The target is a DUF6415 family natural product biosynthesis protein from Streptomyces, possibly a single domain of it. Its site is almost entirely helical, combining residues between Met1 and His16 with a stretch from Ala60 to Arg86.

Target sequence: MDLAELEKLEEDLRGHIALLLPGARAAAGRLWSGGIEAHRMAARLDGIERQTRQGLGPGALSAHVQVQQLARDCQYLLARHTAEARR

The starting design is a minibinder of 66 residues: DSEEEIEEMQKELAALEAEFQAKLANGGDDDDEEELEELARRQLVLELKILRAIFRILAEAEEEEQ

Computed backbone of the complex, before any changes:
């Protein structure tokens, strides 16, 4: 993919993450705060938020890797969304 | 089924990622950058396919709840 396509995907994925992130944070807040699950989830959400702020790195390789990571972050948030809907 | 298709794509993605990481560990010249970029591109395409499939499953489940 060229850089323009990667930038469009980044924008789209960032938007999806922004929609899902508040719900995932609220779900994390409902977990037992002393439990390892709560710490792992909070750490993952912090990493996701940090990743969305970085922007694309220089070069085609780093840009592809970053957009793939955003897609993975979106999948994780969707899994959390589905899990919360079942409760 | 859709879930089985997603599982097959996840297996393919894992193999591509393993190849990518192996290239990173053994990379030593500039020609490897093109191979790494192509592997990264293939991983991204596959990741997006998986994501679209998950969104489709969620949309279908929400329609059934109406």
């Amino acid at each position: 993919m060229d850089l323009a396509e990667l930038e469009k995907l980044e924008e789209d994925l960032r938007g999806h993450i922004a929609l899902l992130l508040p719900g995932a944070r609220a779900a994390a807040g409902r977990l037992w705060s002393g439990g390892i699950e709560a710490h792992r989830m909070a750490a993952r959400l912090d990493g996701i938020e940090r990743q969305t702020r970085q922007g694309l790195g220089p070069g085609a390789l780093s840009a592809h890797v970053q957009v793939q990571q955003l897609a993975r972050d979106c999948q994780y948030l969707l899994a959390r969304h589905t899990a919360e809907a079942r409760r | 089924d859709s879930e089985e298709e997603i599982e097959e794509m996840q297996k393919e993605l894992a193999a591509l990622e393993a190849e990518f990481q192996a290239k990173l560990a053994n990379g030593g010249d500039d020609d490897d950058e093109e191979e790494l970029e192509e592997l990264a591109r293939r991983q991204l395409v596959l990741e997006l396919k998986i994501l679209r499939a998950i969104f489709r499953i969620l949309a279908e489940a929400e329609e059934e709840e109406q």

All structures and effects here come from computational prediction, with nothing measured in the laboratory. Each variant carries substitutions in the binder and is compared with the reference, the best design up to that point.

## Val45Ile

Val45, on the binder's second helix, only grazes target Met1. Predicted binding after Val45Ile remains comparable, and the starting design stays the reference. Isoleucine is just as peripheral, so its extra carbon apparently finds little to touch.

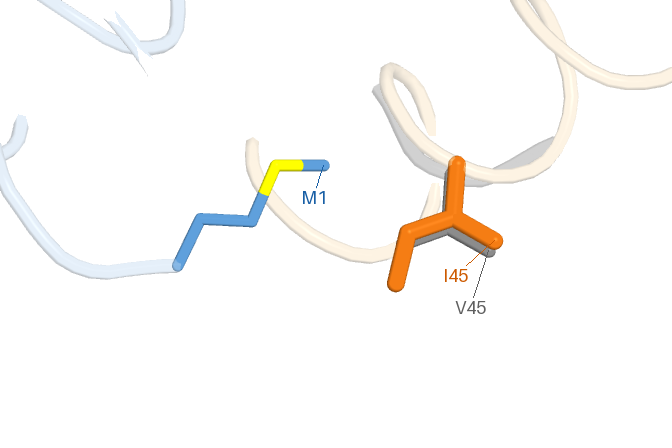
Val45Ile beside target Met1, with the old side chain gray, the new one orange and the target residue blue. Throughout, dashed lines are the polar contacts of just the one model drawn; only those that persist from model to model count as bonds in the text.

## Ile50Ser

Ile50, on the same helix, lightly touches target Gln75. With Ile50Ser introduced, predicted affinity falls. The variant cannot be placed reliably, so contacts offer no explanation, although serine may support the helix less well.

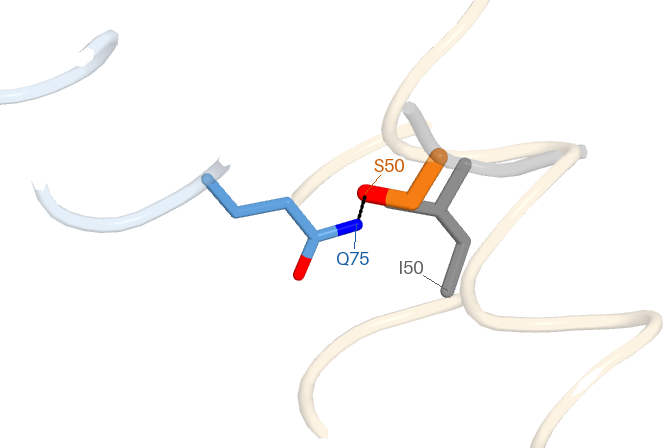
Ile50Ser beside target Gln75.

## Ile54Met

One turn further along, Ile54 rests against target Gln75 and Leu78. On this prediction, Ile54Met would make binding much stronger, and the variant becomes the reference. Methionine keeps both partners and reaches target Ala79, while binder Ile50 settles against target Gln75 and binder Glu47 gains a hydrogen bond to target Gln68. A longer, flexible hydrophobic chain probably fits this surface better, despite some lost packing on target Ala71 and Cys74.

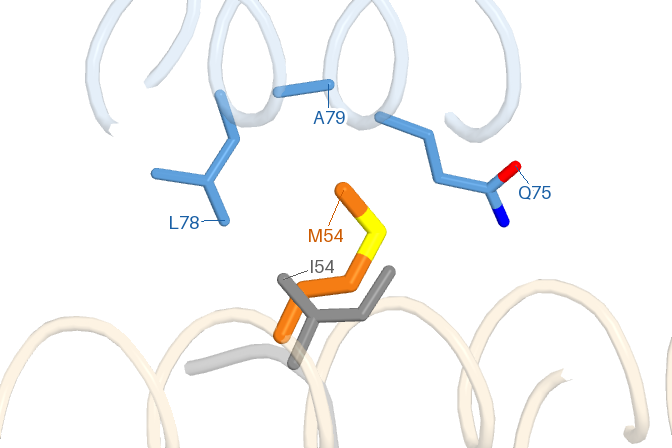
Ile54Met with target Gln75, Leu78 and Ala79.

## Glu17Trp + Leu51Phe

Glu17, on the binder's first helix, forms a salt bridge with target Arg72, while Leu51, on the second, meets target Cys74 and Gln75. Predicted binding after Glu17Trp + Leu51Phe deteriorates sharply. The bridge disappears, and although phenylalanine reaches target His16 and Leu78, binder Phe55 loses its contact with that histidine. The new ring may crowd its neighbour, but neither substitution is isolated.

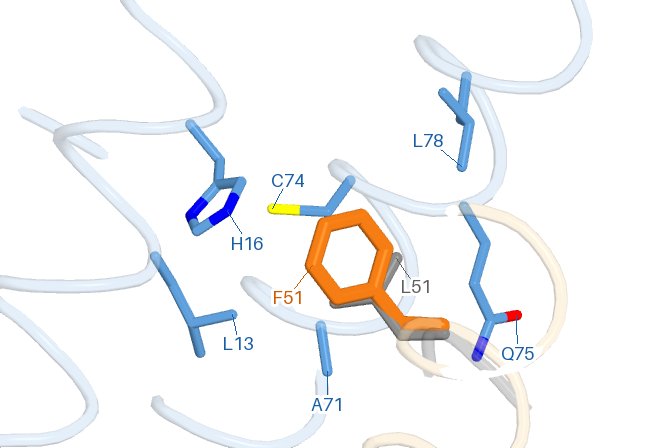
Leu51Phe with target Leu13, His16, Ala71, Cys74, Gln75 and Leu78.

## Glu17Asp

Glu17Asp shortens the first-helix acid that pairs with target Arg72. With it introduced, computed affinity holds steady, and the reference is unchanged. Aspartate makes no lasting target contact, suggesting that this salt bridge is dispensable.

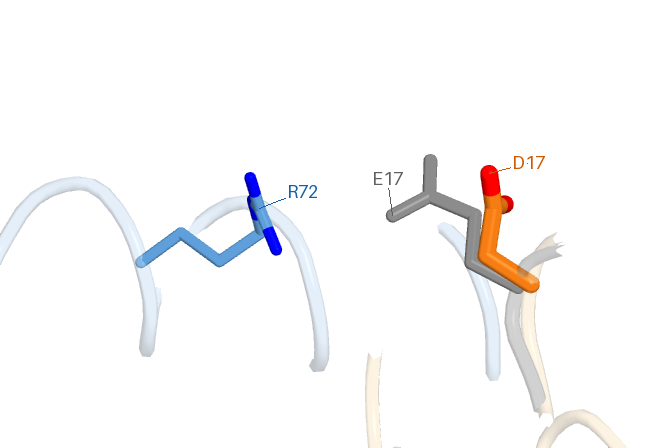
Glu17Asp with target Arg72.

## Glu47Trp + Glu65Val

Glu47, midway along the binder's second helix, hydrogen-bonds to target Gln68 and Gln75 and forms a salt bridge with Arg72. Binder Glu65 merely brushes target Ala85. On this prediction, Glu47Trp + Glu65Val would make binding weaker. Tryptophan covers the same patch without the polar bonds, a likelier cause than the still peripheral valine.

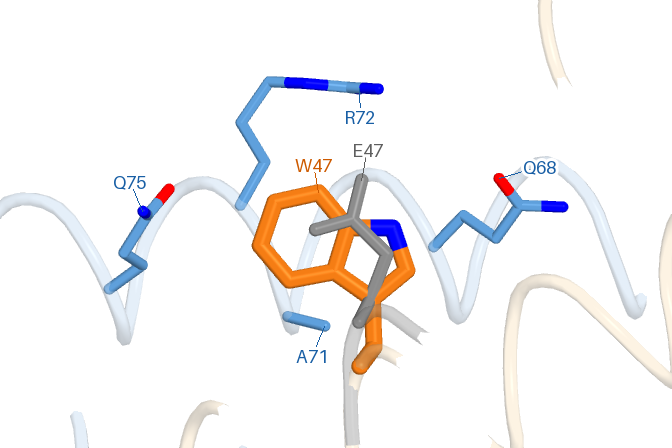
Glu47Trp with target Gln68, Ala71, Arg72 and Gln75.

## Glu47His + Phe55Thr

This variant replaces the same glutamate together with Phe55, which lies against target His16 and Leu78. Modelled binding after Glu47His + Phe55Thr deteriorates. Histidine still bonds to target Gln75 but lacks the Arg72 bridge and Gln68 hydrogen bond, while threonine scarcely reaches target Leu78. Either loss could be responsible.

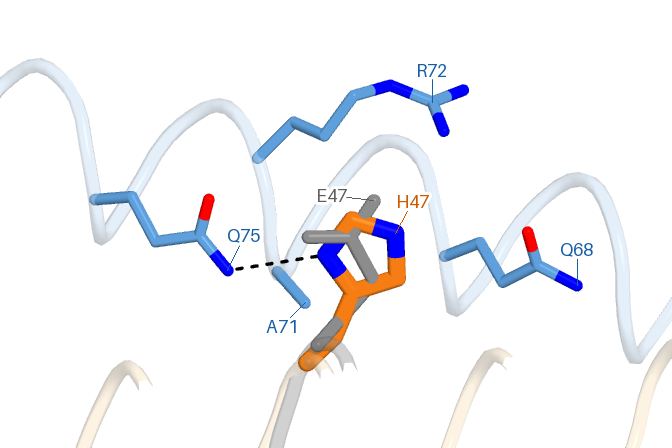
Glu47His with target Gln68, Ala71, Arg72 and Gln75.

## Leu58Ala

Leu58, late in the binder's second helix, contacts target His81. With Leu58Ala introduced, expected affinity holds steady, and the reference keeps leucine. Alanine only skims target Leu78 and Thr82, so bulk here seems to contribute little.

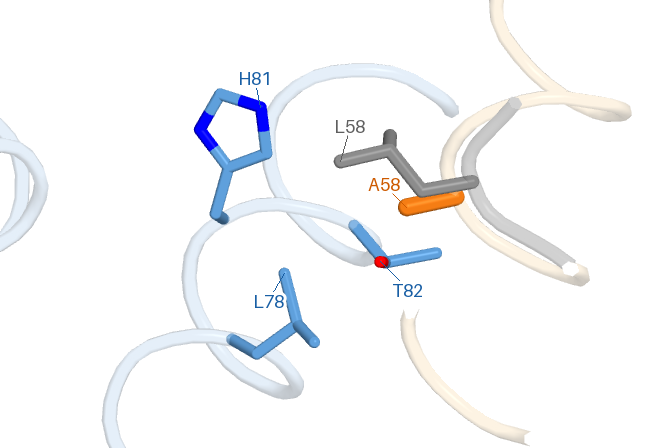
Leu58Ala with target Leu78, His81 and Thr82.

## Glu37Asp + Glu47Gln

Glu37, early in the binder's second helix, touches target Ala60, while Glu47 bonds to target Gln68, Arg72 and Gln75. On this prediction, Glu37Asp + Glu47Gln would make binding much weaker. Aspartate loses steady contact, and glutamine, now against target Ala71, retains only a hydrogen bond to Gln75. Since glutamine is about the size of glutamate, the missing charge is a plausible cause, though Glu37Asp may contribute.

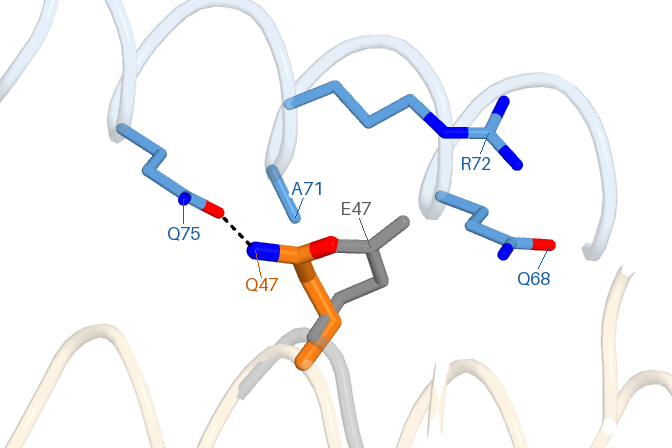
Glu47Gln with target Gln68, Ala71, Arg72 and Gln75.

## Glu37Ala + Glu62Ile

Toward opposite ends of the binder's second helix, Glu37 contacts target Ala60 and Glu62 grazes target His81. Predicted binding after Glu37Ala + Glu62Ile remains comparable, and neither is retained. Alanine sits against target Ala60 and Leu61, while isoleucine just reaches Ala85. Neither acid appears essential.

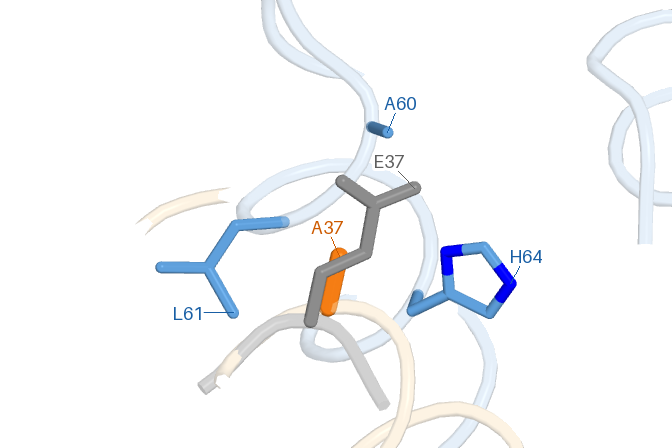
Glu37Ala with target Ala60, Leu61 and His64.

## Gln10Glu

Gln10, on the binder's first helix, has no persistent target contact. With Gln10Glu introduced, modelled affinity holds steady, and the reference stands. Glutamate also stays clear of the target, probably leaving its charge too distant to matter.

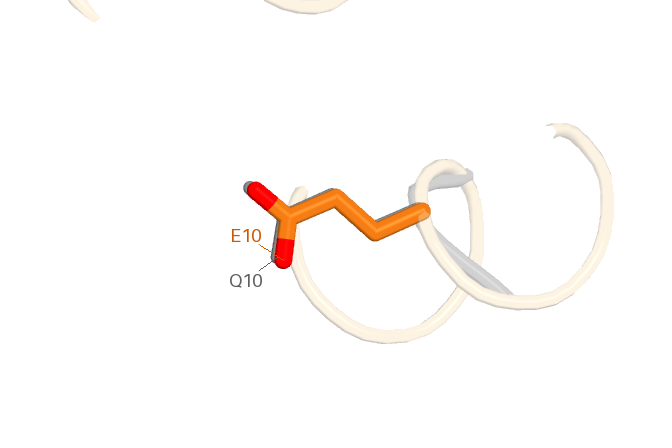
Gln10Glu, with no target residue near enough to draw.

## Glu47Leu

Here the glutamate bonded to target Gln68, Arg72 and Gln75 is replaced on its own. On this prediction, Glu47Leu would make binding weaker. Leucine lies against target Gln68, Ala71 and Arg72 without polar bonds, and binder Gln43 moves its hydrogen bond from target Gln68 to Arg72. Hydrophobic packing seems unable to replace the carboxylate's interactions.

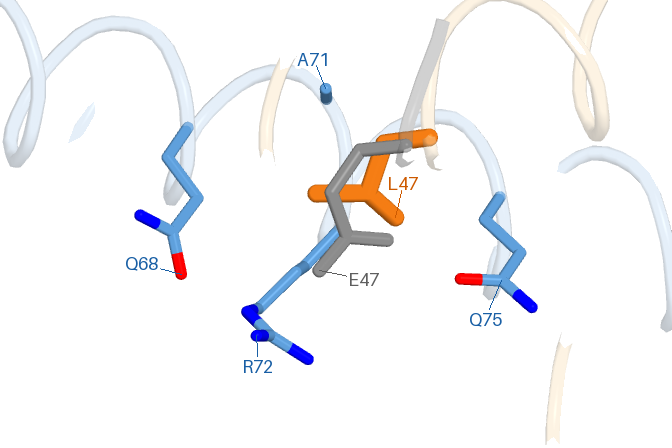
Glu47Leu with target Gln68, Ala71, Arg72 and Gln75.

## Glu17Pro + Leu48Val

Binder Glu17 pairs with target Arg72, and Leu48, on the second helix, contacts target Leu9. Computed binding after Glu17Pro + Leu48Val deteriorates greatly. No dependable bound arrangement emerges. Proline may disrupt the first helix and valine may fall short of target Leu9, but these possibilities cannot be separated.

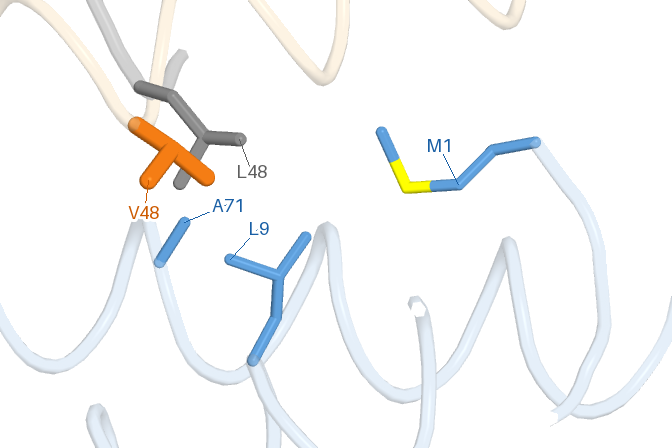
Leu48Val with target Met1, Leu9 and Ala71.

## Leu36Phe + Glu37Trp

The binder's adjacent Leu36 and Glu37 touch target Leu61 and Ala60, respectively. With Leu36Phe + Glu37Trp introduced, predicted affinity falls steeply. Both rings contact target Leu61, and tryptophan also meets Ala60 and His64. However, binder Phe20, Arg41 and Gln43 lose their respective packing against target Leu61, His64 and Gln68, suggesting that the combined bulk unsettles the surrounding fit.

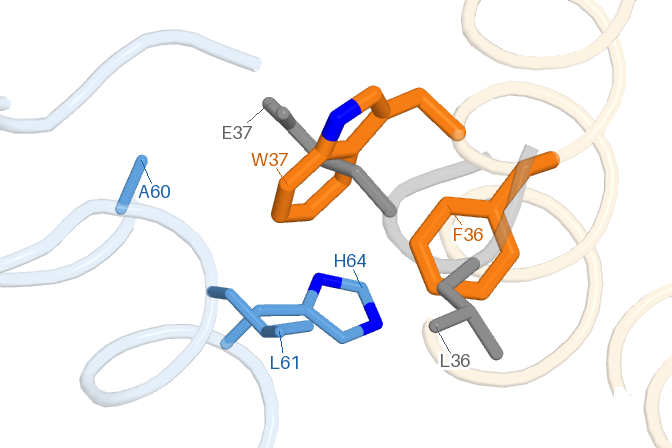
Leu36Phe + Glu37Trp with target Ala60, Leu61 and His64.

## Leu44Phe

Leu44, on the binder's second helix, nestles among target Met1, Val67 and Gln68. On this prediction, Leu44Phe would make binding much weaker. The binder's placement becomes too uncertain to assign contacts. A rigid aromatic ring may be too large for the space that leucine occupies.

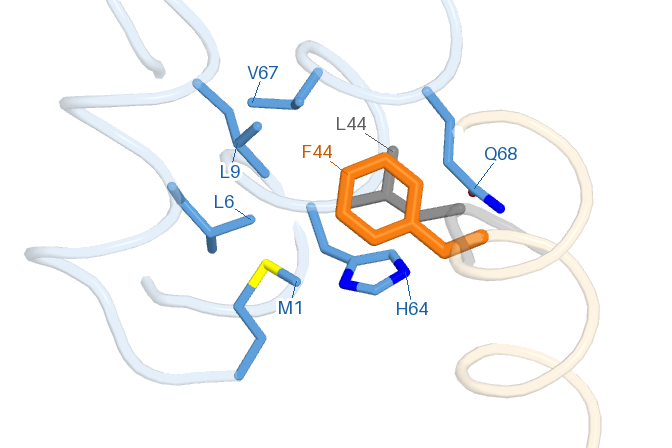
Leu44Phe with target Met1, Leu6, Leu9, His64, Val67 and Gln68.

## Glu47Asp + Ala61Val

Binder Glu47 links target Gln68, Arg72 and Gln75, whereas binder Ala61, near the end of the second helix, has no stable target contact. Predicted binding after Glu47Asp + Ala61Val improves, and both join Ile54Met in the new reference. Aspartate preserves the salt bridge and hydrogen bonds, and valine reaches target Ala85 and Arg86. The gain could reflect this added packing, the shorter and less flexible acid, or both.

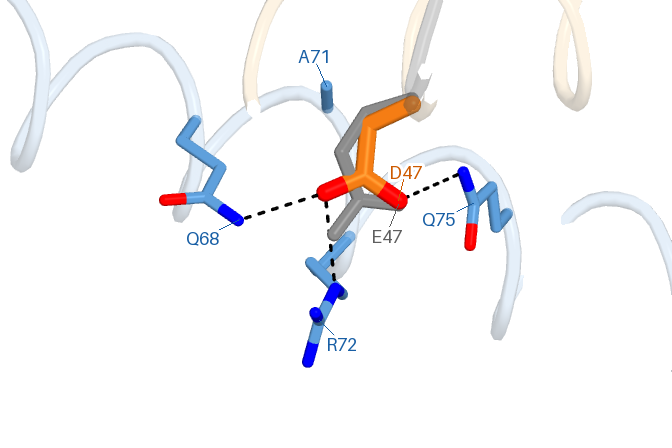
Glu47Asp with target Gln68, Ala71, Arg72 and Gln75.

## Arg42Lys

Arg42 lies on the binder's second helix without consistently touching the target. With Arg42Lys introduced, computed affinity holds steady, and the reference keeps arginine. Lysine preserves the charge and likewise finds no partner, which probably explains the tolerance.

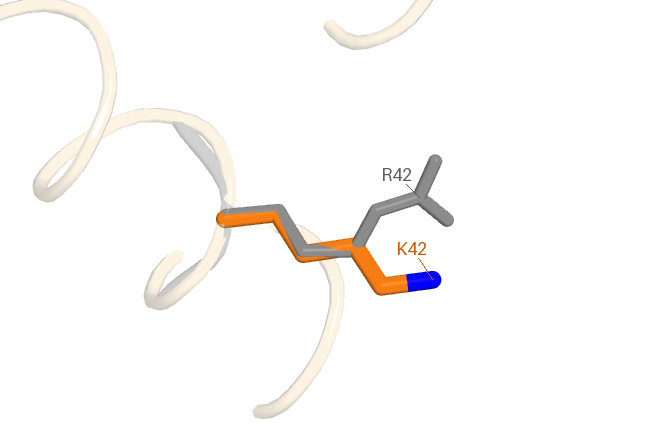
Arg42Lys, with no target residue near enough to draw.

## Asp47Leu

Binder Asp47 hydrogen-bonds to target Gln68 and Gln75 and pairs with Arg72. On this prediction, Asp47Leu would make binding weaker. Leucine contacts target Gln68, Ala71 and Arg72 but forfeits the polar bonds. As with Glu47Leu, the result suggests that this patch prefers a carboxylate.

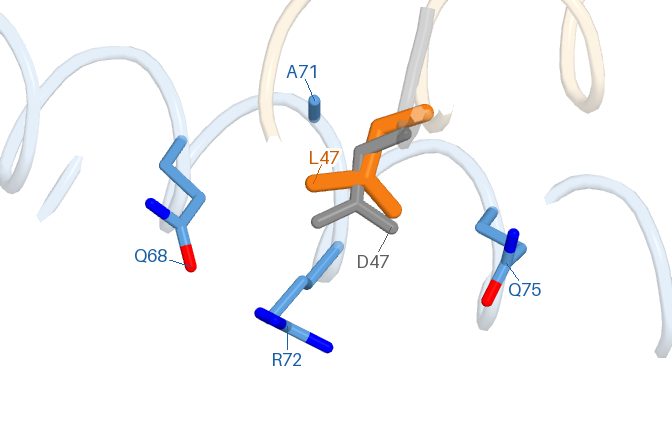
Asp47Leu with target Gln68, Ala71, Arg72 and Gln75.

## The resulting design and the target's preferences

The best design overall carries Glu47Asp + Ile54Met + Ala61Val. Its interface is modelled with confidence, and it is predicted to bind much better than the starting design.

Final sequence: DSEEEIEEMQKELAALEAEFQAKLANGGDDDDEEELEELARRQLVLDLKILRAMFRILAEVEEEEQ

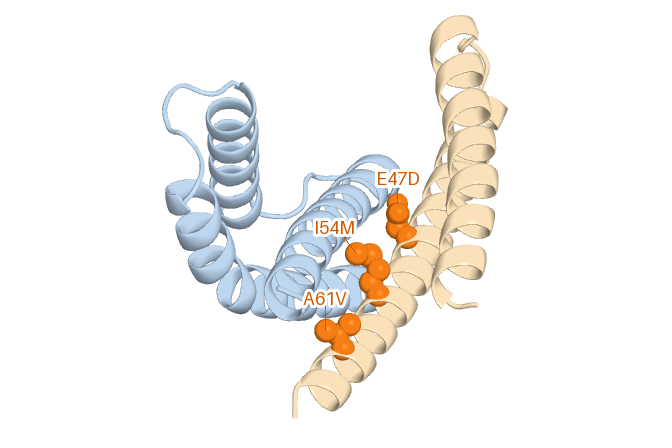
The final complex, with the target pale blue, the binder pale orange and the side chains that differ from the start as orange spheres.

The predictions favor a binder helix that presents an acid amid hydrophobic side chains of moderate size. At binder position 47, aspartate or glutamate engages target Gln68, Arg72 and Gln75, and every variant lacking that acid fares worse, although only leucine is tested alone. Methionine at position 54, against target Gln75, Leu78 and Ala79, gives the one gain attributable to a single substitution. Leucine suits position 44, beside target Met1 and Val67, and isoleucine is preferred to serine at 50. Valine at 61 extends the interface to target Ala85 and Arg86, though its separate benefit is unknown.

Binder positions 10, 42, 45, 58 and 62 tolerate the substitutions tried, as do 17 with aspartate and 37 with alanine. On the weaker evidence of paired substitutions, the predictions favor keeping binder Leu48, Leu51 and Phe55, and avoiding proline at 17 or aromatic rings at both 36 and 37. They most directly disfavor phenylalanine at 44, serine at 50 and loss of the carboxylate at 47.